The target is a WGR domain-containing protein from Methylococcaceae.

Target sequence: MLTPVAYLEARDPARNIHRAYSIAYGQDLFGNWIVETTYGRIGAKGRTIVTIVGNEDEALKYVQKSLKRRQTAPKRIGVGYENRQS

Starting nanobody, numbered sequentially along the chain: QVQLVESGGGLVQAGGSLRLACIASGRTSSINIVAWFRQAPGKEREFVAAIRWKVDFPYYGESVKGRFTISRDNAKNTVYLQMNRLKPEDTAVYFCAANDRPVPITSRESEFDFWGQGTQVTVSS

Modelled complex:
């Protein structure tokens, strides 16, 4: 049962930038604490990476670190990730 | 359930600062997202800022980005809104809202089930 944290997009059509990022954390069916991240082109399936961590606090720290890395996108690719919802 | 009480509103001159607090009580361990909304006379309620209860990942409305900072203190069950460089157009009743739904961070007021009574902020020119 995973808690979704964020869904972000980075868009610059002029430079063909259409990136999606999502992140969630929680316990899997076996009770392991995990962080699940998905990367890819907006609208595509993307690549999902599952990281097993020791407890909830470690999951939250991993989520925090991962979200901070998305904040450096403007310096690297000239466009930032934006929260995409309602 | 969750109860929310706002404080820190008042009258301030343009260019000044105020810090609002939203104090949560009840089943605070179930909180997912806390947000601030505001409503000026004759206008619809507007999203100001949101933060997740357990992750320091804030989300800001465009009109306040760079001037307002949302933060949390879980030991006090409190979310703060630091409002800097205030403008007359920031005058409104500010509402704290929360949910316990497993959703991504959101600006949609329909996703929030628990609401405070509001605190008045008045910015004079």
């Amino acid at each position: 049962m995973l808690t979704p944290v964020a869904y972000l997009e980075a868009r610059d059509p002029a430079r063909n930038i259409h990136r999606a990022y999502s992140i969630a954390y929680g316990q899997d069916l076996f009770g392991n604490w995990i962080v699940e991240t998905t990367y890819g082109r907006i609208g595509a399936k993307g690549r999902t990476i599952v990281t097993i961590v020791g407890n909830e606090d470690e999951a939250l720290k991993y989520v925090q670190k991962s979200l901070k890395r998305r904040q450096t996108a403007p310096k690297r690719i000239g466009v930032g990730y934006e929260n995409r919802q309602s | 359930q969750v109860q929310l009480v706002e404080s820190g509103g008042g009258l301030v001159q343009a260019g000044g600062s105020l810090r609002l607090a939203c104090i949560a009580s009840g089943r605070t361990s179930s909180i997912n997202i806390v947000a601030w909304f505001r409503q000026a006379p004759g206008k619809e309620r507007e999203f100001v800022a949101a933060i997740r209860w357990k992750v320091d990942f804030p989300y800001y409305g465009e009109s306040v980005k760079g001037r307002f900072t949302i933060s949390r203190d879980n030991a006090k069950n409190t979310v703060y809104l630091q409002m800097n460089r205030l403008k007359p157009e920031d005058t409104a009743v500010y509402f704290c809202a929360a949910n316990d739904r497993p959703v991504p961070i959101t600006s949609r007021e329909s996703e929030f089930d628990f609401w405070g009574q509001g605190t008045q902020v008045t910015v004079s020119s």

All structures and outcomes are computed, with each effect derived by comparing predicted interfaces rather than by measurement.

## Candidate 1: Val55Ser

Val55Ser alters a residue in the binder's CDR2 loop that rests against Val63 and Gln64 of a target helix. Predicted affinity falls sharply, and the starting design remains the baseline. The variant cannot be placed reliably on the target. Serine is smaller and more polar than valine, so it probably covers this partly nonpolar surface poorly.

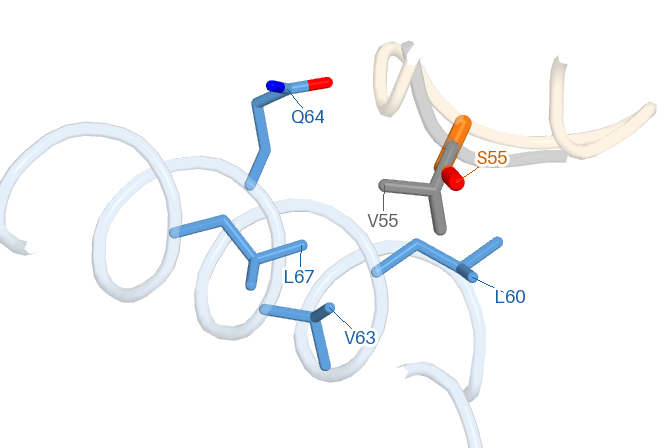
Val55Ser overlaid on the baseline pose, with the old side chain in gray, the new one in orange and target Leu60, Val63, Gln64 and Leu67 in blue. Dashes in these pictures mark polar contacts in a single prediction; the description keeps to bonds found in a majority of the models.

## Candidate 2: Val103Phe and Ile105Ser

In CDR3, Val103Phe enlarges a residue that grazes target Pro4, while Ile105Ser replaces one whose backbone hydrogen-bonds to target Val5 and Gln85. Bearing these substitutions, the binder is predicted to bind far less strongly. No dependable complex emerges. Serine could make the same backbone bonds, so lost nonpolar bulk or crowding by phenylalanine may be responsible.

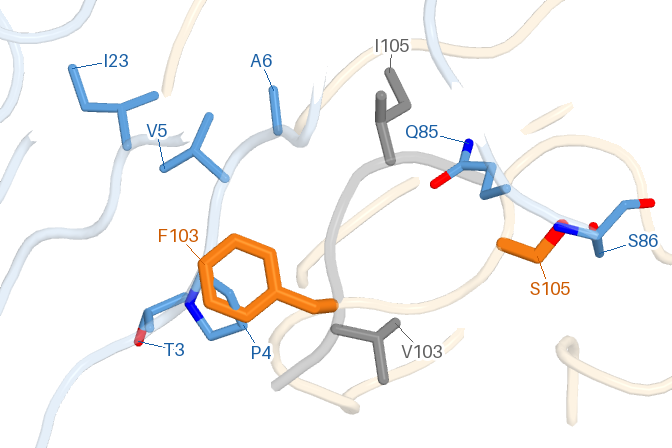
Val103Phe and Ile105Ser overlaid on the baseline pose, near target Pro4, Val5 and Gln85.

## Candidate 3: Lys54Tyr, Phe57Asn and Ser107Thr

Lys54Tyr replaces a lysine that forms a salt bridge with target Glu56 and touches Leu60. Phe57Asn removes a ring lying against target Ala6, Leu8 and Leu67, and Ser107Thr alters a marginal contact with target Gln85. With these applied, binding is expected to be greatly reduced. The new contacts are uncertain, but losing either the charge pair or the hydrophobic ring could be costly.

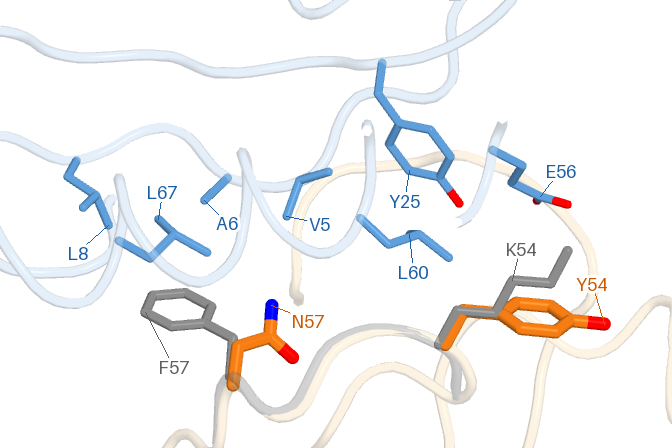
Lys54Tyr and Phe57Asn overlaid on the baseline pose, near target Ala6, Leu8, Glu56, Leu60 and Leu67.

## Candidate 4: Asp56Glu, Phe57Tyr and Ile105Leu

Asp56Glu lengthens a binder residue whose backbone hydrogen-bonds to target Gln64. Phe57Tyr adds a hydroxyl near target Ala6, Leu8 and Leu67, and Ile105Leu moves a side-chain branch beside target Val5. The variant's computed affinity is far below the baseline's. Its position on the target is unresolved, leaving no contacts to explain why such conservative substitutions fare badly together.

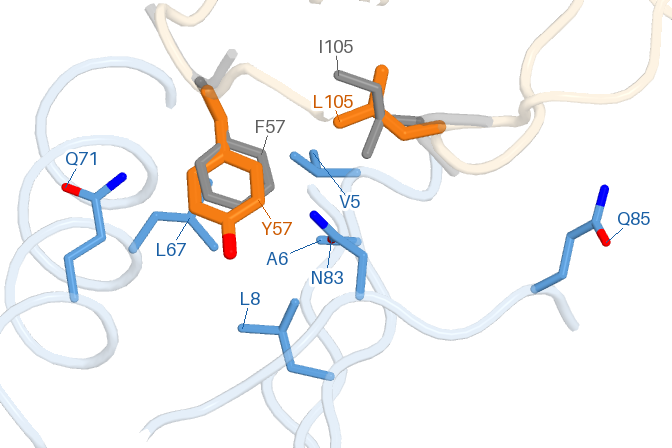
Phe57Tyr and Ile105Leu with target Val5, Ala6, Leu67 and Asn83.

## Candidate 5: Lys54Tyr, Asp56Gly and Ile105Val

Lys54Tyr again removes the partner of target Glu56, now alongside Asp56Gly and Ile105Val, at positions whose backbones bond to target Gln64 and Val5, respectively. The binder is now predicted to bind much less readily. It adopts no clear binding mode, and the missing charge, glycine's flexibility and valine's smaller size are all plausible causes.

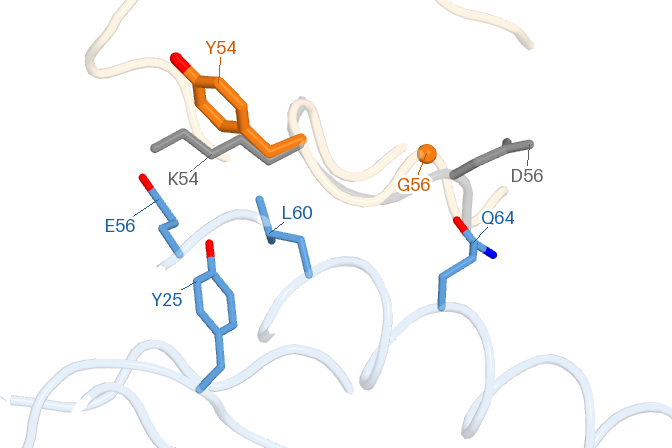
Lys54Tyr and Asp56Gly overlaid on the baseline pose, near target Tyr25, Glu56, Leu60 and Gln64.

## Candidate 6: Phe57Met and Arg108Thr

Phe57Met exchanges the ring on target Ala6, Leu8 and Leu67 for a flexible chain, and Arg108Thr shortens a CDR3 residue that brushes target Ser86. Modelled affinity worsens markedly. The complex is poorly defined. Since methionine is also hydrophobic, ring shape may matter at position 57, although the second substitution could contribute.

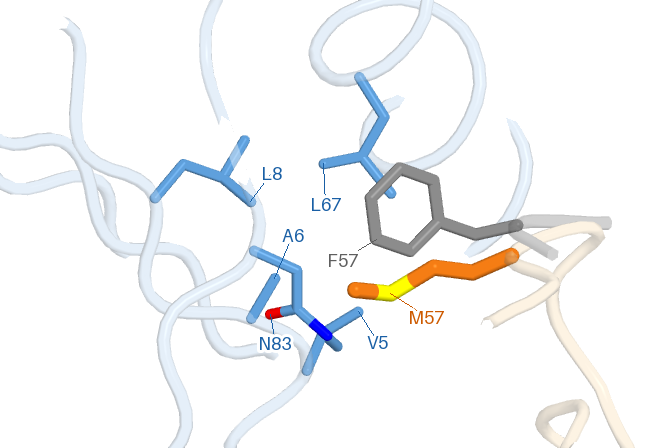
Phe57Met with target Ala6, Leu8 and Leu67.

## Candidate 7: Tyr59Lys, Ile105Leu and Arg108Lys

Tyr59Lys replaces a CDR2 ring that leans on target Asn83. Ile105Leu and Arg108Lys make milder changes beside target Val5 and Ser86, respectively. Carrying all three, the binder is expected to bind less strongly. No trustworthy arrangement is found. Loss of the flat surface against Asn83 is a possible cause, though it is not isolated here.

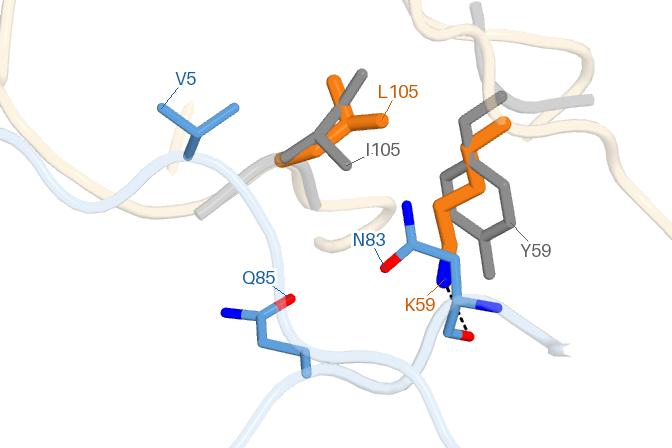
Ile105Leu and Tyr59Lys with target Val5, Asn83 and Gln85.

## Candidate 8: Lys54Thr, Phe57Tyr and Pro104Met

Lys54Thr removes the charge facing target Glu56, Phe57Tyr modifies the ring beside target Leu67, and Pro104Met replaces a CDR3 proline seated on target Pro4 and Ala6. With these in place, predicted binding is greatly reduced. The binder's placement is uncertain. Losing the salt bridge or proline's restraint on the loop could account for the result.

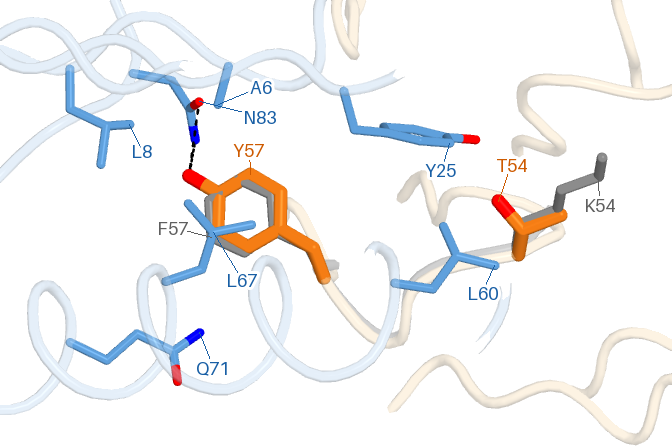
Phe57Tyr and Lys54Thr with target Ala6, Tyr25, Leu60, Leu67 and Asn83.

## Candidate 9: Arg108Ser and Glu109Pro

Arg108Ser shortens the residue grazing target Ser86, and Glu109Pro changes a CDR3 neighbour with no lasting target contact. This variant roughly matches the baseline in predicted affinity and is not retained.

Neither new residue engages the target consistently. Binder Phe57, Pro102 and Pro104 gain contacts with target Gln71, Thr3 and Ser86, respectively, while binder Val55 leaves target Gln64 and binder Ile105 loses its backbone bond to target Val5. These gains and losses may offset one another.

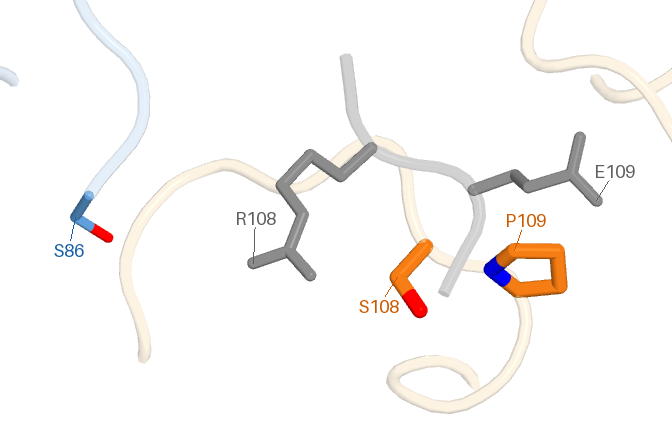
Arg108Ser and Glu109Pro with target Ser86.

## Candidate 10: Arg52Lys, Tyr59Asn and Thr106Ile

Arg52Lys changes a CDR2 residue that hydrogen-bonds to the backbone of target Pro4 and Val5. Tyr59Asn removes the ring on target Asn83, and Thr106Ile alters a faint CDR3 contact with target Gln85. The modelled binder now binds far less readily. Without a credible bound structure, the cause is unclear, although position 59 has again lost its ring.

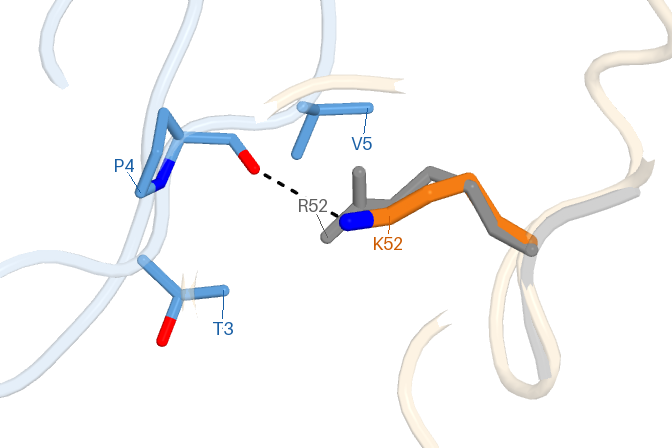
Arg52Lys with target Thr3, Pro4 and Val5.

## Candidate 11: Phe57Tyr and Tyr59Trp

Phe57Tyr and Tyr59Trp keep both positions aromatic, the first facing target Ala6, Leu8 and Leu67 and the second target Asn83. Predicted affinity improves, and this candidate becomes the baseline.

Binder Tyr57 retains target Ala6 and Leu67, gives up Leu8, and both touches and hydrogen-bonds to Asn83. Binder Trp59 also lies against Asn83, and Arg108 reaches target Gln85. The added hydroxyl, the broader indole or both may supply the gain. Tyr57 was also present in candidates 4 and 8, so those losses probably depend on its accompanying substitutions.

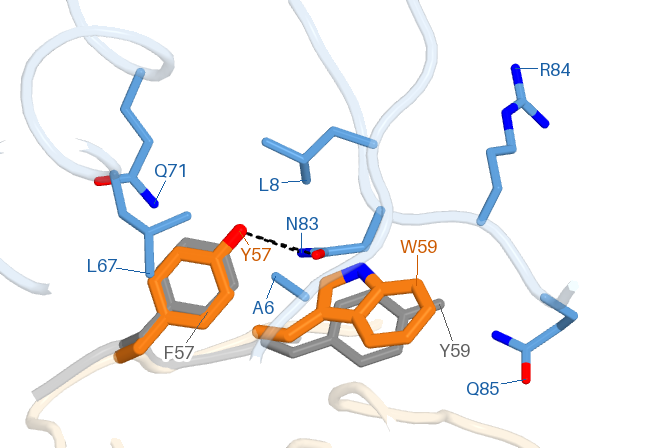
Phe57Tyr and Tyr59Trp with target Ala6, Leu8, Leu67 and Asn83.

## Candidate 12: Arg52Lys

Arg52Lys now appears alone, replacing the arginine that bonds to the backbone of target Pro4 and Val5. Bearing this substitution, the binder is predicted to bind more strongly, and it is carried forward.

Lysine keeps the bond to Pro4 and still touches Val5, though without bonding to it. Binder Val55 trades target Val63 for Tyr25 and Leu60, while binder Lys54 leaves Leu60. The slimmer side chain may let CDR2 settle more favourably, which suggests that candidate 10 suffered from its other substitutions.

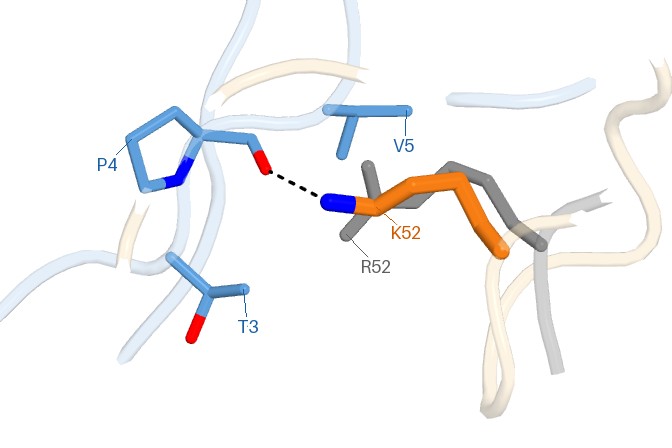
Arg52Lys beside target Thr3, Pro4 and Val5.

## Candidate 13: Val103Asn

Val103Asn puts a polar amide where the binder only skims target Pro4. With it applied, binding is expected to be greatly reduced. No reliable complex results, and so slight a contact does not explain the loss. A nonpolar, β-branched residue here may help to hold CDR3 in shape.

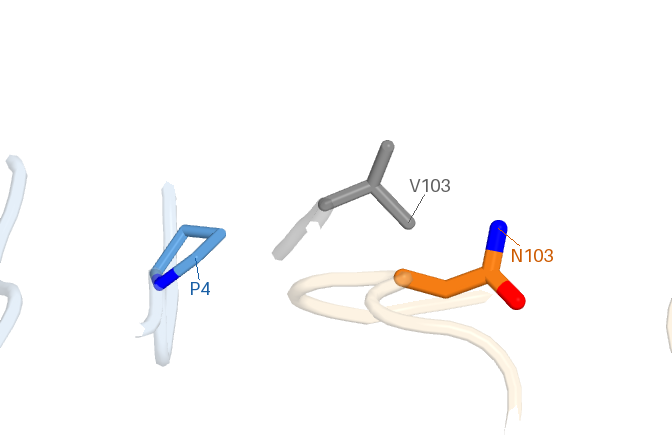
Val103Asn with target Pro4.

## Candidate 14: Asp56Tyr and Val103Asn

Asp56Tyr places a ring at the binder position whose backbone bonds to target Gln64, and Val103Asn recurs beside target Pro4. The variant's computed affinity drops steeply relative to the baseline.

Both new residues preserve those contacts. Among other shifts, binder Pro104 loses target Tyr7 and binder Ile105 gains target Asn83. Asn103 alone already produces a large loss, so the tyrosine need not be at fault.

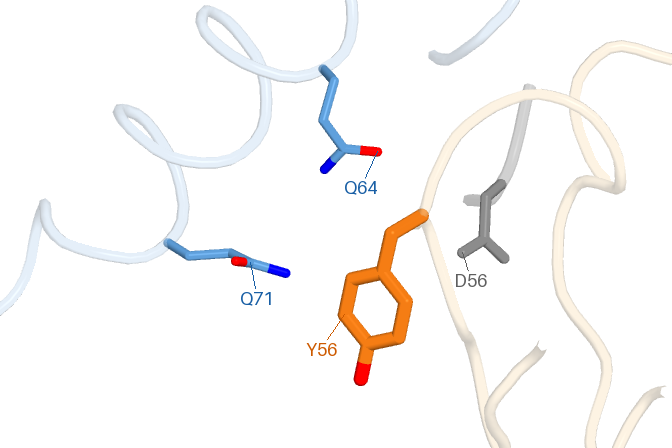
Asp56Tyr with target Gln64 and Gln71.

## Candidate 15: Lys52Gln, Pro104Leu and Arg108Ser

Lys52Gln neutralises the residue bonded to target Pro4. Pro104Leu replaces the proline against target Pro4, Ala6 and Tyr7, and Arg108Ser shortens the side chain on target Gln85. The binder is now expected to bind less readily.

Gln52 keeps the hydrogen bond, Leu104 exchanges target Tyr7 for Val5 and Gln85, and Ser108 merely grazes target Ser86. Binder Ile105 loses its backbone bond to target Val5, but candidate 9 tolerated that, so the lost charge or proline rigidity may also matter.

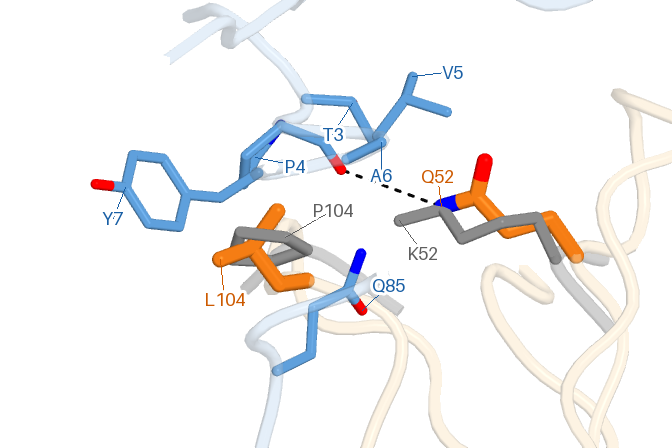
Pro104Leu and Lys52Gln with target Pro4, Val5, Ala6, Tyr7 and Gln85.

## Candidate 16: Lys52Arg, Tyr57Phe and Ser107Leu

Lys52Arg and Tyr57Phe restore starting residues at positions bonded to target Pro4 and Asn83, while Ser107Leu replaces a serine that now hydrogen-bonds to target Gln85. Predicted affinity worsens greatly.

Arg52 regains its bond to target Val5. Phe57 and Leu107 touch target Asn83 and Gln85, respectively, but lack the hydroxyls to bond with these amides. Those missing bonds and the reversal of a favourable substitution at position 52 probably share the cost.

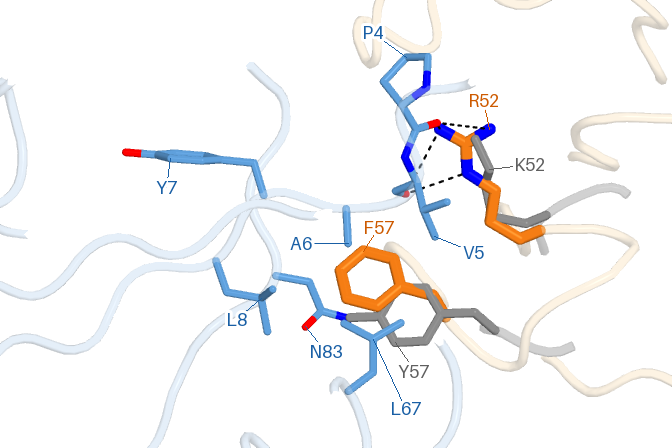
Tyr57Phe and Lys52Arg with target Pro4, Val5, Leu8, Leu67 and Asn83.

## Candidate 17: Ile33Glu, Asp56Phe and Val103Ile

Ile33Glu adds charge at a CDR1 position with no persistent target contact. Asp56Phe changes the residue whose backbone bonds to target Gln64, and Val103Ile slightly enlarges the one skimming target Pro4. With all three, the binder is predicted to bind more strongly and becomes the baseline.

Phe56 rests against Gln64 in place of the backbone bond, and binder Val55 trades target Tyr25 for Val63. Glu33 remains unengaged, and Ile103 still only brushes Pro4. Aromatic packing on the helix is a plausible source of the gain, but no substitution is isolated.

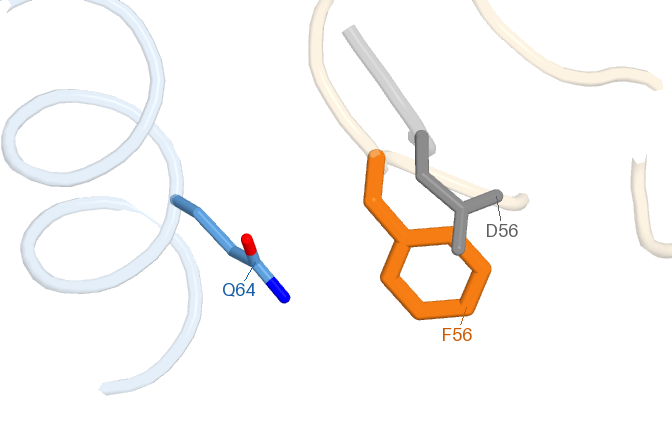
Asp56Phe with target Gln64.

## Candidate 18: Tyr57Thr and Arg108Tyr

Tyr57Thr removes the ring spanning target Ala6, Leu67 and Asn83, and Arg108Tyr replaces a residue with no stable contact in this baseline. With the pair applied, modelled binding is much weaker.

Thr57 reaches only target Leu67, and Tyr108 meets target Gln85. The binder shifts, making some new contacts but losing the salt bridge to target Glu56 and the packing of its Phe56 against target Gln64. Threonine is probably too short to span the site.

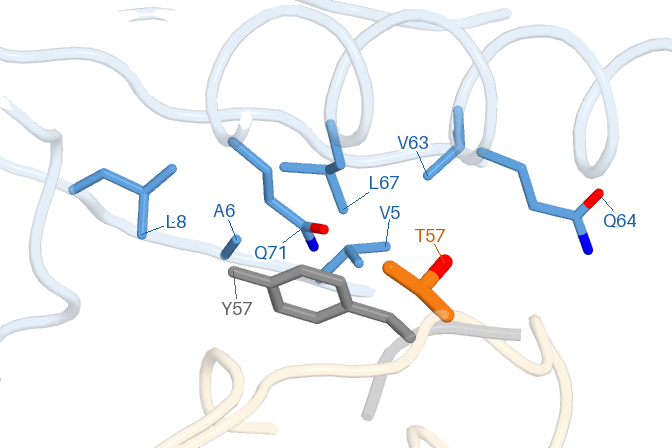
Tyr57Thr with target Ala6, Leu8, Gln64 and Leu67.

## Candidate 19: Tyr57Arg

Tyr57Arg alone replaces the ring that lies on target Ala6 and Leu67 and bonds to Asn83. The variant's predicted affinity is far lower than the baseline's. No convincing bound orientation is found. Arginine has length and can donate hydrogen bonds, but its charge and flexibility probably suit this largely nonpolar site poorly.

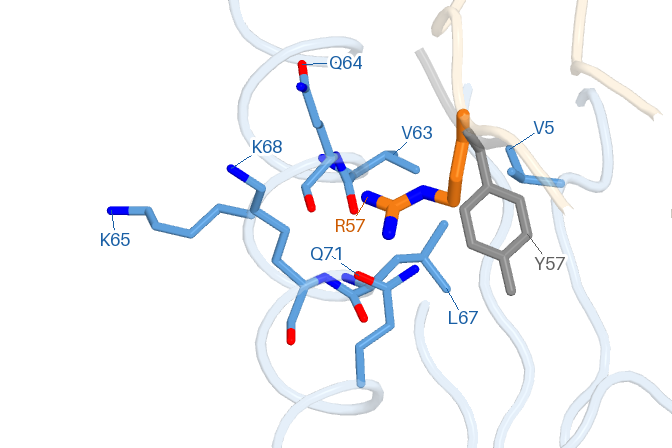
Tyr57Arg overlaid on the baseline pose, near target Val63, Gln64, Leu67 and Gln71.

## What the predictions favour

The best design is candidate 17, which carries Ile33Glu, Arg52Lys, Asp56Phe, Phe57Tyr, Tyr59Trp and Val103Ile and is predicted to bind far more strongly than the starting nanobody.

Final sequence: QVQLVESGGGLVQAGGSLRLACIASGRTSSINEVAWFRQAPGKEREFVAAIKWKVFYPWYGESVKGRFTISRDNAKNTVYLQMNRLKPEDTAVYFCAANDRPIPITSRESEFDFWGQGTQVTVSS

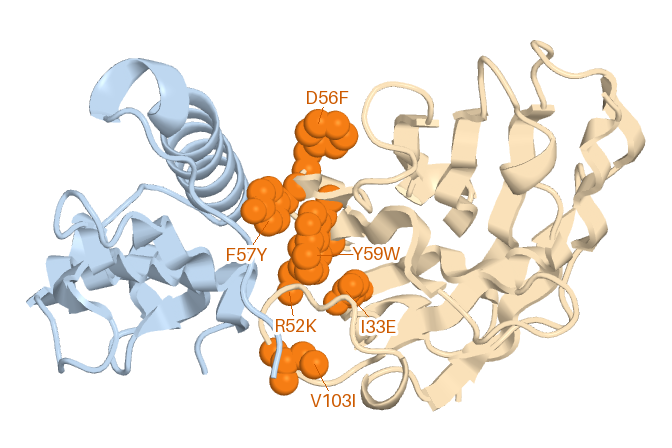
The final complex, with the target in pale blue, the binder in pale orange and the side chains that differ from the start as orange spheres.

CDR2 carries most of the modelled interface. The predictions favour tyrosine at binder position 57, covering target Ala6 and Leu67 and bonding to Asn83, together with tryptophan at 59. They prefer lysine to arginine at 52, against the backbone of target Pro4. Along the target helix, they favour a positive charge at binder position 54 opposite target Glu56 and a nonpolar valine at 55. Phenylalanine at binder position 56 also fits, although the evidence at 54, 56 and 59 comes only from combined substitutions.

In CDR3, the favoured arrangement keeps valine or isoleucine at 103, Pro104 against target Pro4, Ala6 and Tyr7, and Ile105 paired through its backbone with target Val5. Binder positions 108 and 109 appear more tolerant. The clearest choices to avoid are serine at 55, arginine at 57 and asparagine at 103, each of which sharply lowers predicted affinity on its own. Every candidate that removes the ring at 57 or 59, or the charge at 54, is also predicted to bind more weakly.